A nanobody against the Streptomyces A-factor receptor protein

A lone tryptophan marks this site on the A-factor receptor protein of Streptomyces. Together with a cysteine, it offers a nonpolar patch on a mostly helical surface that is otherwise charged or polar. All structures and shifts in binding described here come from computation, not experiment.

Target sequence: MVRQERAARTRRSLIRAAAETFAEVGFVPASLTVISKRAGVSNGALHFHFANKGVLAEAVEAEAAETVRRLTESARARQGDSLQAVVDATHELMAALAQDVVVRGGFGLAGDIARRAVSPLHKEWQRWVEDSLCRAESSGALARGVPWTVAARVIVAATTGFEVLGGRDASWLSRQNITRSWELLLPLLADRRDLGTLLCAGSRPPAAAPEPSLVPEPELTPAPASAPEQAWGTFGH

Starting nanobody: QVQLQESGGGLVQAGGSLRLSCAASGSTISDGAAGWYRQAPGKQREFVAISLYSRTYYAGSVKGRFTISRDNAKNTVYLQMNSLEPEDTAVYYCNVYLGGVAYWGQGTQVTVSA

Backbone model:
């Protein structure tokens, strides 16, 4: 019991430390020694859990993908074939990128030239958006004459852009930015009869905002020279 | 460039069946979305069915009567239309979405007589 909980905690710590390191320096320069130090474990403990850096990157990607599956499944369960599912999922994805270093690291690996050919996250998000717009098309939720394919490309491109820019400036991931973006897009995409019922800010209350840190975490963050709203501490590329 | 060739349209009595085919050339369509739209006289083009990855979607008016399928080896998508009604009379268009681009066929006429 206690040994299994300790091993699980160590594995989570390694995955988080890896995600942060991959986001800061990229896949190729990332060092397993730096990762183990960040996680507060020995190199031997790291290698007990992960045979090599590639396996560790896969674990980061898999955990990020699980988070994305949970938020997209939750949005689908609440909203069915409505465009509200897409609105809700985009808000939740941006919030996850802002709040969860594993999600941020996983998406950073998806854009990393050494990993993007095998990394699943951008493709999985694209497929979910495409599927959701096919559902909207089949249920009559899209405005007449709106090609679901073009709508999907715009949404995927915009959310990927927000993710990338959000690595340097967290305001790109904000609820206000996503809300304003939907205020622009939904009148063009949504069937006129549904538009008045769609909530651009999402149908769920926002999670509590992360506290801006003026005091860095020990060992893991630099001293705060620029303090009041913490951007992502590193860019993944 | 993808080119789409539709076939299988025609005149049929109500309650009858037709099978539409759409053969693609110029690229494989296995990684894309493929589907069917239709346009009745005096109406806007409307969604009928789409095959996207391992899933299929249908307009409510055709669910249970129409079946979309594909044969990736022949690079072809099909629409099996059963229990046809006069309201199904339209030009049927094949549509393929691949590599970020939507491709359309020329359309094939389906006429269902009462």
């Amino acid at each position: 019991m206690v040994r299994q909980e300790r091993a699980a905690r160590t594995r989570r710590s390694l995955i988080r430390a890896a995600a942060e390191t991959f986001a800061e320096v990229g896949f190729v320069p990332a060092s397993l020694t730096v990762i183990s130090k960040r996680a507060g474990v020995s190199n031997g403990a790291l290698h007990f859990h992960f045979a090599n850096k590639g396996v560790l990157a896969e674990a980061v990607e898999a955990e990020a993908a699980e988070t994305v599956r949970r938020l997209t499944e939750s949005a689908r369960a609440r909203q069915g074939d409505s465009l509200q599912a897409v609105v809700d999922a985009t808000h939740e994805l941006m919030a996850a990128l802002a709040q969860d270093v594993v999600v941020r690291g996983g998406f950073g690996l998806a854009g990393d030239i050494a990993r993007r050919a095998v990394s699943p996250l951008h493709k999985e998000w694209q497929r979910w958006v495409e599927d959701s717009l096919c559902r909207a098309e089949s249920s009559g939720a899209l405005a007449r004459g709106v090609p679901w394919t073009v709508a999907a490309r715009v949404i995927v491109a915009a959310t990927t852009g927000f993710e990338v820019l959000g690595g340097r400036d967290a305001s790109w991931l904000s609820r206000q930015n996503i809300t304003r973006s939907w205020e622009l897009l939904l009148p063009l995409l949504a069937d006129r009869r549904d538009l008045g019922t769609l909530l651009c800010a999402g149908s769920r209350p926002p999670a509590a905002a992360p506290e801006p840190s003026l005091v860095p975490e020990p060992e893991l963050t630099p001293a705060p020279a620029s303090a009041p709203e913490q951007a992502w501490g590193t860019f993944g590329h | 460039q993808v080119q789409l060739q539709e076939s299988g349209g025609g005149l049929v009595q109500a309650g009858g069946s037709l099978r539409l085919s759409c053969a693609a050339s110029g690229s494989t369509i296995s990684d894309g979305a493929a589907g069917w739209y239709r346009q009745a006289p005096g109406k806007q083009r409307e969604f009928v069915a789409i095959s996207l990855y391992s899933r299929t979607y249908y307009a409510g008016s055709v669910k249970g009567r129409f079946t979309i399928s594909r044969d990736n080896a022949k690079n072809t998508v099909y629409l099996q239309m059963n229990s046809l009604e006069p309201e199904d009379t339209a030009v049927y268009y094949c549509n393929v979405y691949l590599g970020g681009v939507a491709y359309w066929g020329q359309g094939t006429q389906v006429t269902v007589s009462a």

Numbering is sequential along each chain and follows no antibody scheme. At the start, the binder's CDR2 lies along the target helix bearing R127, E130, D131, C134 and R135. Binder A33 and I50 meet the target tryptophan, W148, while Y97 in CDR3 rests on target T149 and R153. From the framework, F47 touches target E137 and S138, and Q44 hydrogen-bonds to target R144. Each design modifies the baseline, meaning the best binder so far, and is compared with it.

Design 1. R55Y replaces a binder arginine that forms a salt bridge with target D131 and sits near the like-charged R135, while G100N replaces a CDR3 glycine that grazes target R153. The pair is predicted to impair binding severely and is dropped. No reliable pose emerges. Losing the salt bridge may be the cause, but so may losing glycine's backbone freedom.

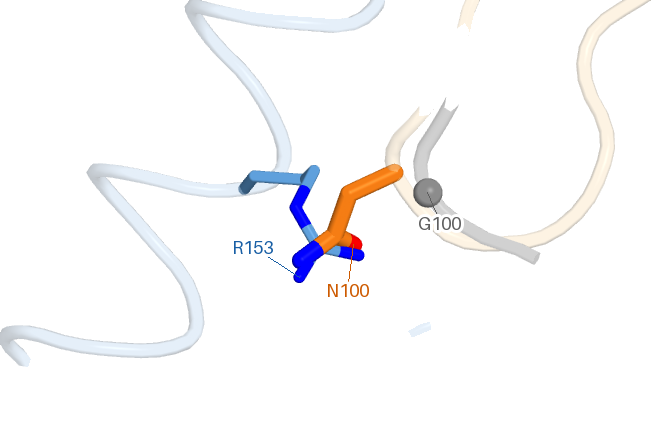
G100N near target R153, with the variant laid onto the earlier pose; close-ups show old side chains in gray, new ones in orange and target residues in blue. In every panel, a dashed line is a polar contact in that particular model; the text counts only contacts that most of the models share.

Design 2. The changes are Y53F, Y97A and A102M. Binder Y53 leans on target R127 and hydrogen-bonds to E130, binder Y97 covers target T149 and R153, and binder A102 just reaches T149. Predicted affinity is much lower, so the starting design stays. The complex cannot be modelled with confidence. Removing the hydroxyl at 53 and the whole ring at 97 could each be costly, as could the added bulk at 102.

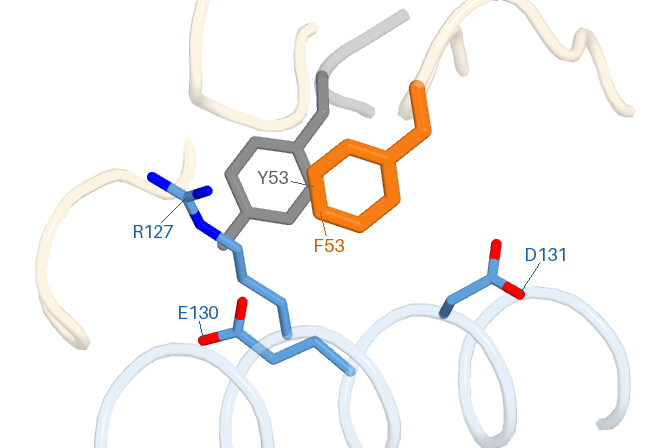
Y53F with target R127, E130 and D131.

Design 3. Y53H and R55K alter the CDR2 tyrosine that meets target R127 and E130 and the arginine paired with target D131. This design outperforms the start in silico and becomes the baseline. Binder H53 lies against R127 and E130 and hydrogen-bonds to both E130 and D131. Binder K55 only brushes D131, and Y97 loses its packing against target R153. Histidine's two ring nitrogens plausibly suit the neighboring carboxylates, though the lysine may share the credit.

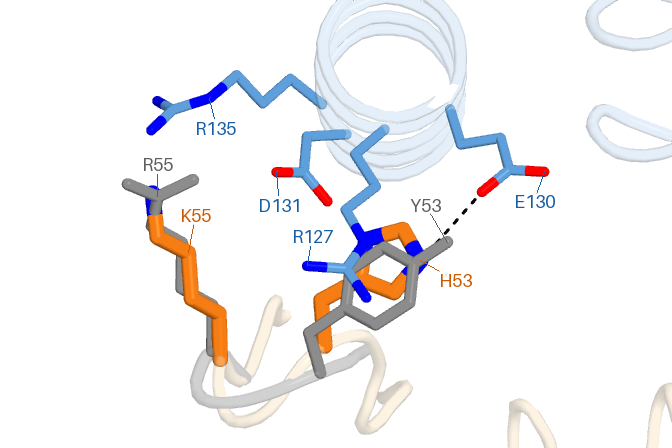
Y53H and R55K with target R127, E130, D131 and R135.

Design 4. S54G, Y58R and A59R all fall in CDR2, where S54 has no lasting target contact and Y58 and A59 skim target S138. Together they are predicted to improve binding, and all three are carried forward. G54 remains uninvolved and both arginines touch S138 just as lightly, so the contacts do not explain the gain.

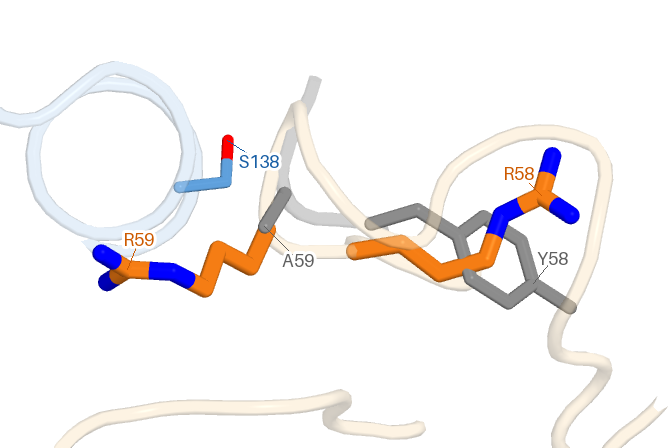
A59R and Y58R beside target S138.

Design 5. Y57H and Y97R replace two interface tyrosines. Binder Y57 spans target D131, C134 and R135 and hydrogen-bonds to D131; binder Y97 rests on target T149 and, in this baseline, hydrogen-bonds to R153. The changes are predicted to destabilize the complex greatly and are not kept. With no dependable pose, one can only infer that a smaller ring covers the helix poorly, or that the new arginine is repelled by R153.

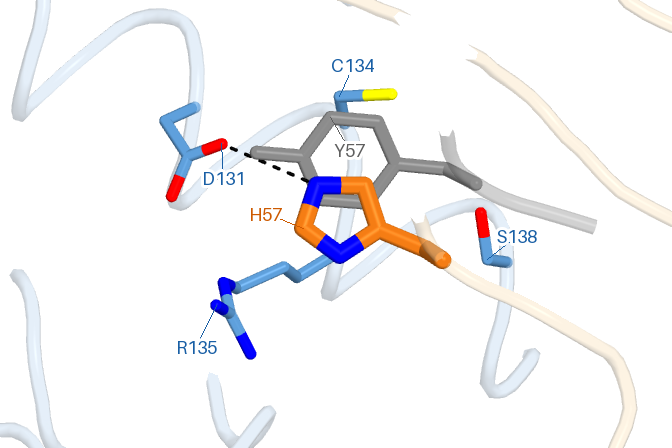
Y57H with target D131, C134, R135 and S138.

Design 6. H53A, R59L and Y97E change the binder histidine that engages target R127, E130 and D131, an arginine grazing target S138, and the tyrosine on target T149 and R153. The design underperforms badly in silico, leaving the baseline in place. Its placement on the target is uncertain. Alanine cannot make histidine's side-chain hydrogen bonds and glutamate lacks tyrosine's flat surface, losses that may outweigh any attraction between the glutamate and R153.

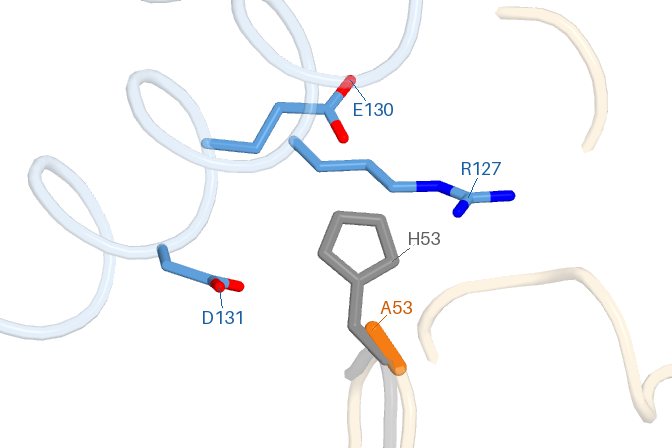
H53A with target R127, E130 and D131, the variant laid onto the earlier pose.

Design 7. G99R and G100A add side chains to two CDR3 glycines, the first without steady target contact and the second at the fringe of target R153. Predicted affinity is essentially unchanged, and the baseline stands. Binder A100 now settles against R153, while R99 finds no partner. The small added contact apparently counts for little.

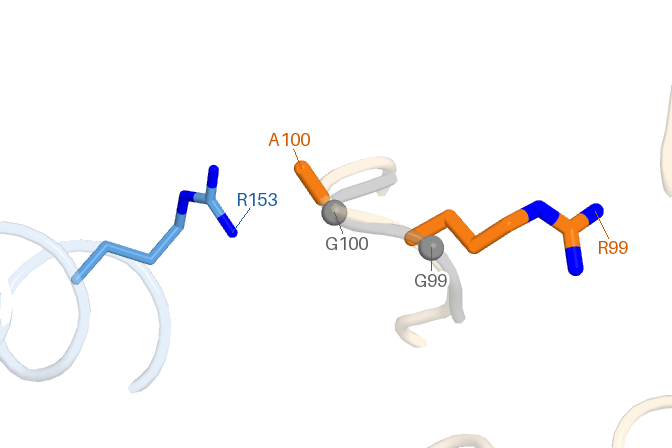
G100A and G99R near target R153.

Design 8. L52M replaces a CDR2 leucine lying against target E130, C134 and W148, and R59N replaces an arginine that brushes target S138. The combination is predicted to be very harmful and is discarded. Yet binder M52 keeps the leucine's partners and adds target D131, framework Y37 gains a hydrogen bond to W148, and the backbone of binder G100 gains one to target R153. These contacts do not account for the loss. The cost of ordering a flexible methionine, or the missing charge at 59, might.

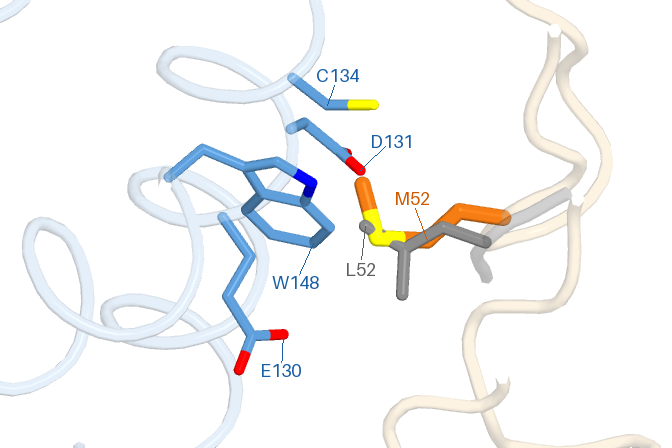
L52M with target E130, D131, C134 and W148.

Design 9. G32A in CDR1 and G99D in CDR3 alter glycines that make no persistent contact with the target. They are predicted to be harmless but bring no gain, and neither is retained. The new side chains also stay out of the interface, which probably explains the indifference.

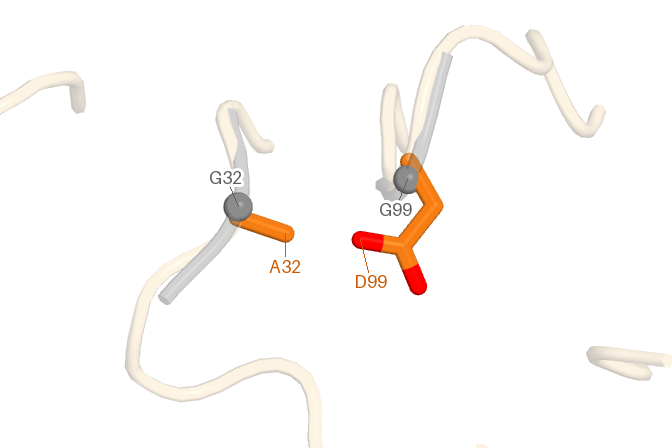
G99D and G32A, with no target residue close enough to draw.

Design 10. L52I moves the branch point of the binder leucine on target E130, C134 and W148, and A102N puts an amide at a CDR3 position that currently has no steady contact. Predicted affinity is higher, and both changes enter the baseline. Binder I52 keeps C134 and W148 but leaves E130, N102 hydrogen-bonds to target T149, and binder Y97 now reaches W148. Isoleucine may fit the nonpolar patch more neatly, and an amide is a natural partner for a threonine hydroxyl; either could drive the gain.

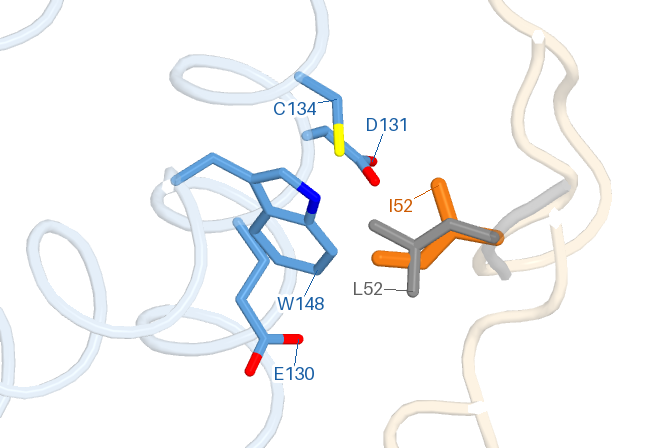
L52I with target E130, D131, C134 and W148.

Design 11. Y57L exchanges the binder ring lying across target D131, C134 and R135 for an aliphatic chain, and R58K alters its neighbor at the edge of target S138. The pair is predicted to impair binding sharply and is set aside. Binder L57 holds C134 and R135 but loses D131, and K58 has no stable contact. Elsewhere, binder Y37 packs and hydrogen-bonds with target E137, and I52 reaches target E130. Reduced coverage of the helix is a reasonable explanation, although the lysine may also matter.

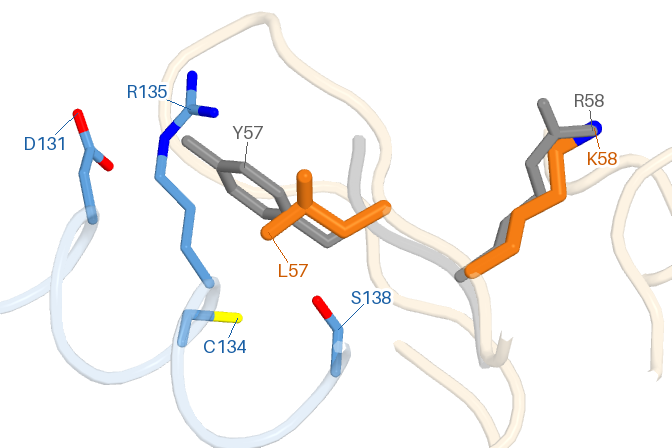
Y57L and R58K with target D131, C134, R135 and S138.

Design 12. I50L reshapes the binder residue seated on target C134 and W148, again alongside R58K next to target S138. Predicted affinity is far lower, and the baseline is unchanged. L50 has the same partners as the isoleucine and K58 still grazes S138, so the contacts offer no explanation. Position 50 may prefer branching close to the backbone, but R58K, shared with the previous design, is equally suspect.

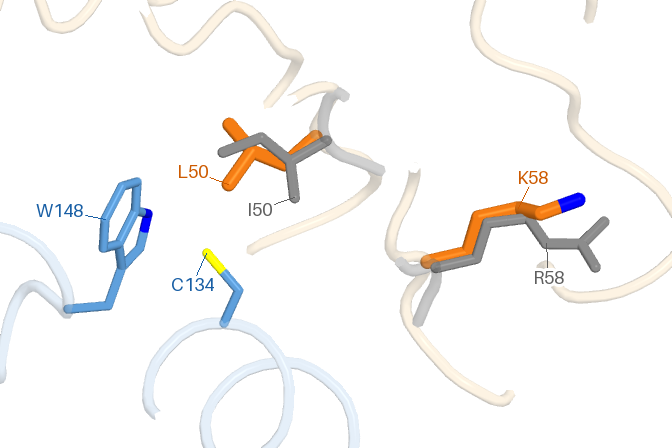
I50L and R58K with target C134 and W148.

Design 13. I52L, R58E and N102L change the binder isoleucine on target C134 and W148, the arginine skimming target S138, and the asparagine bonded to target T149. The design underperforms the baseline in silico and is dropped. Binder L52 trades C134 for target E130, E58 still skims S138, L102 merely brushes T149, and Y97 comes off W148. Leucine's inability to replace the amide's hydrogen bond is a likely contributor, alongside the shifted packing and the charge reversal.

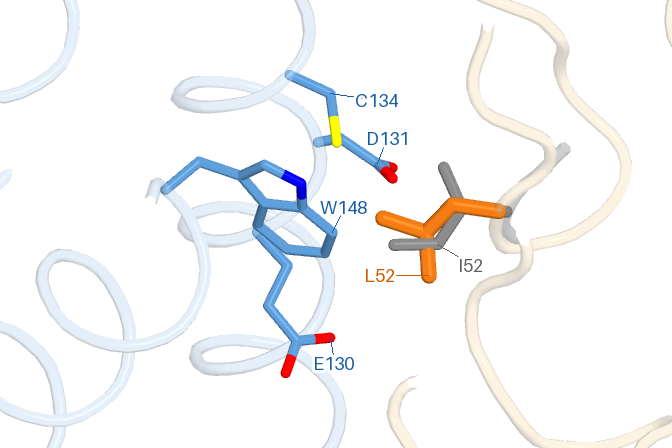
I52L with target E130, D131, C134 and W148.

Design 14. Y57W enlarges the binder ring over target D131, C134 and R135, and N102D puts a charge on the partner of target T149. Predicted affinity is about the same, so the baseline stays. The modelled pose, however, is different: binder W57 lies on target H47, and binder D102 sits against target S42, hydrogen-bonding to its backbone and side chain. The tie therefore does not show that either change is tolerated at the original site.

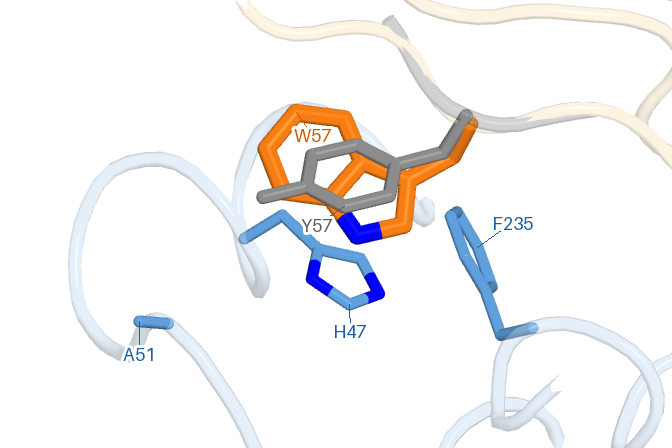
Y57W with target H47, A51 and F235, the old binder laid onto the new pose.

Design 15. H53Y and N102A restore two starting residues. In the baseline, binder H53 nestles against target R127, E130 and D131, hydrogen-bonding to both acids and the R127 backbone, while N102 bonds to target T149. The reversal is predicted to destabilize the complex and is not adopted. Y53 still touches R127 and E130 but bonds only to E130, and A102 loses T149. New hydrogen bonds from binder Y37 to target E137 and binder Y57 to D131 seem not to compensate, suggesting that H53, N102 or both supply useful polar contacts.

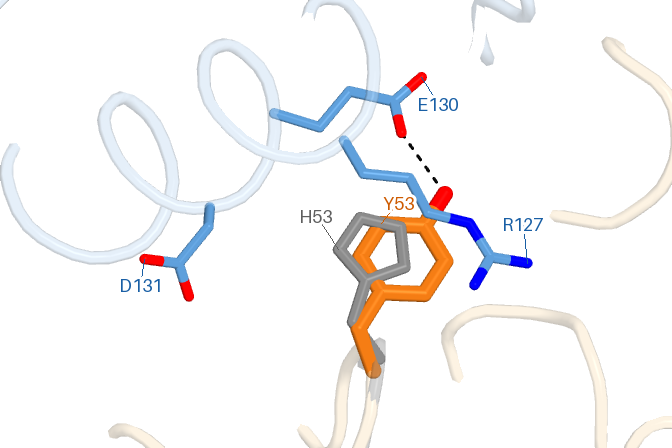
H53Y with target R127, E130 and D131.

Design 16. T28S trims a CDR1 residue outside the interface, and I50V trims the binder isoleucine on target C134 and W148. The changes are predicted to stabilize the complex and form the new baseline. V50 touches only C134, binder I52 leaves C134, and binder Y97 leaves W148. Meanwhile, the backbone of binder R58 hydrogen-bonds to target S138, and framework G60 bonds to S138 backbone to backbone. The smaller valine may let this stretch settle closer to the helix, though its effect is not separated from that of T28S.

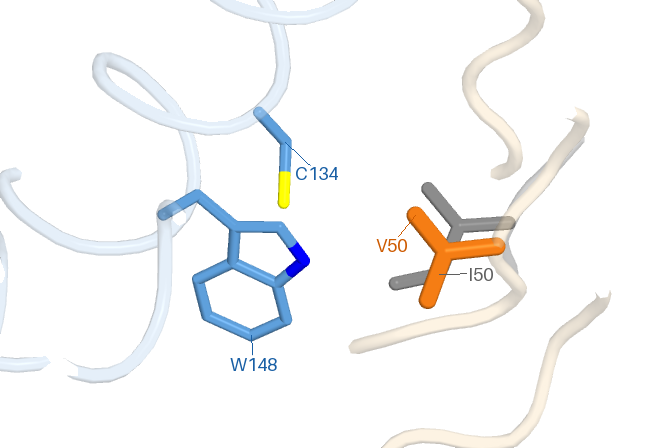
I50V with target C134 and W148.

Design 17. I52L, Y57W and G100A alter the binder isoleucine on target W148, the tyrosine across target D131, C134 and R135, and the glycine grazing target R153. The set is predicted to be strongly harmful and is not kept. L52 and A100 have the same contacts as their predecessors, while W57 extends to target S138 and the binder R58 backbone loses its bond there. The bulkier ring may crowd that spot in this pose, but the other changes cannot be cleared.

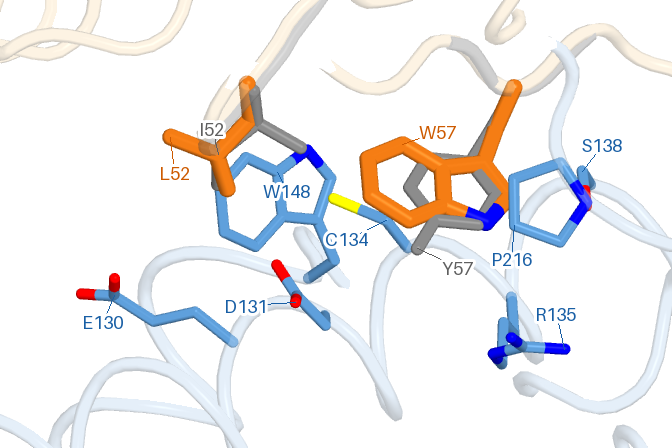
Y57W and I52L with target residues including D131, C134, R135, S138 and W148, the old binder laid onto the new pose.

The best overall is design 16, which carries T28S, I50V, L52I, Y53H, S54G, R55K, Y58R, A59R and A102N. Its predicted affinity is far higher than that of the start, and its interface is modelled with confidence.

Final nanobody: QVQLQESGGGLVQAGGSLRLSCAASGSSISDGAAGWYRQAPGKQREFVAVSIHGKTYRRGSVKGRFTISRDNAKNTVYLQMNSLEPEDTAVYYCNVYLGGVNYWGQGTQVTVSA

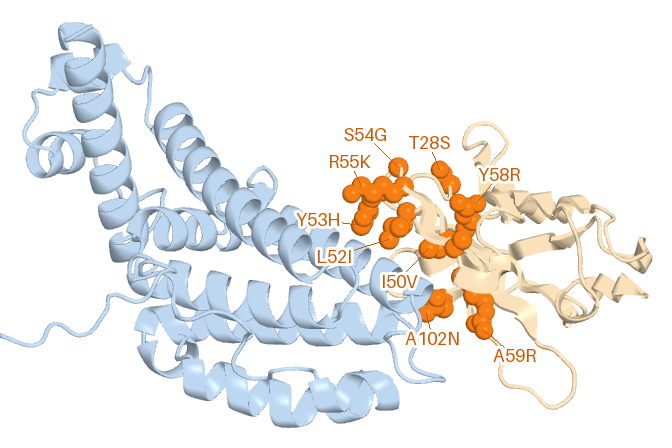
The whole final complex, with the target in pale blue, the binder in pale orange and side chains that differ from the start as orange spheres.

The predictions favor a binder whose CDR2 matches both the acidic and the nonpolar parts of this site. Against the target's acidic pair, they favor histidine at 53, hydrogen-bonded to E130 and D131, and a positive residue at 55, where the final lysine forms a salt bridge with D131. On the nonpolar patch they favor compact, beta-branched side chains, with binder V50 on target C134 and I52 joining A33 on target W148. Binder Y57 covers the helix, while F47 and the backbone at 58 and 60 hold the region around target S138. In CDR3, the preferred pair is tyrosine at 97, on target T149 and R153, and asparagine at 102, bonded to T149.

Since every design combines changes, the cautions are inferences too. The predictions disfavor designs that replace Y97, shrink Y57, put leucine at 50, put leucine or methionine at 52, or give up the arginines at 58 and 59, whose role the contacts leave unexplained. Tryptophan at 57 comes with either a different pose or a large predicted loss, and the changes tried at 32 and 99 offer no evident benefit. Extra contacts alone are a poor guide here, as several designs gain them while predicted affinity falls.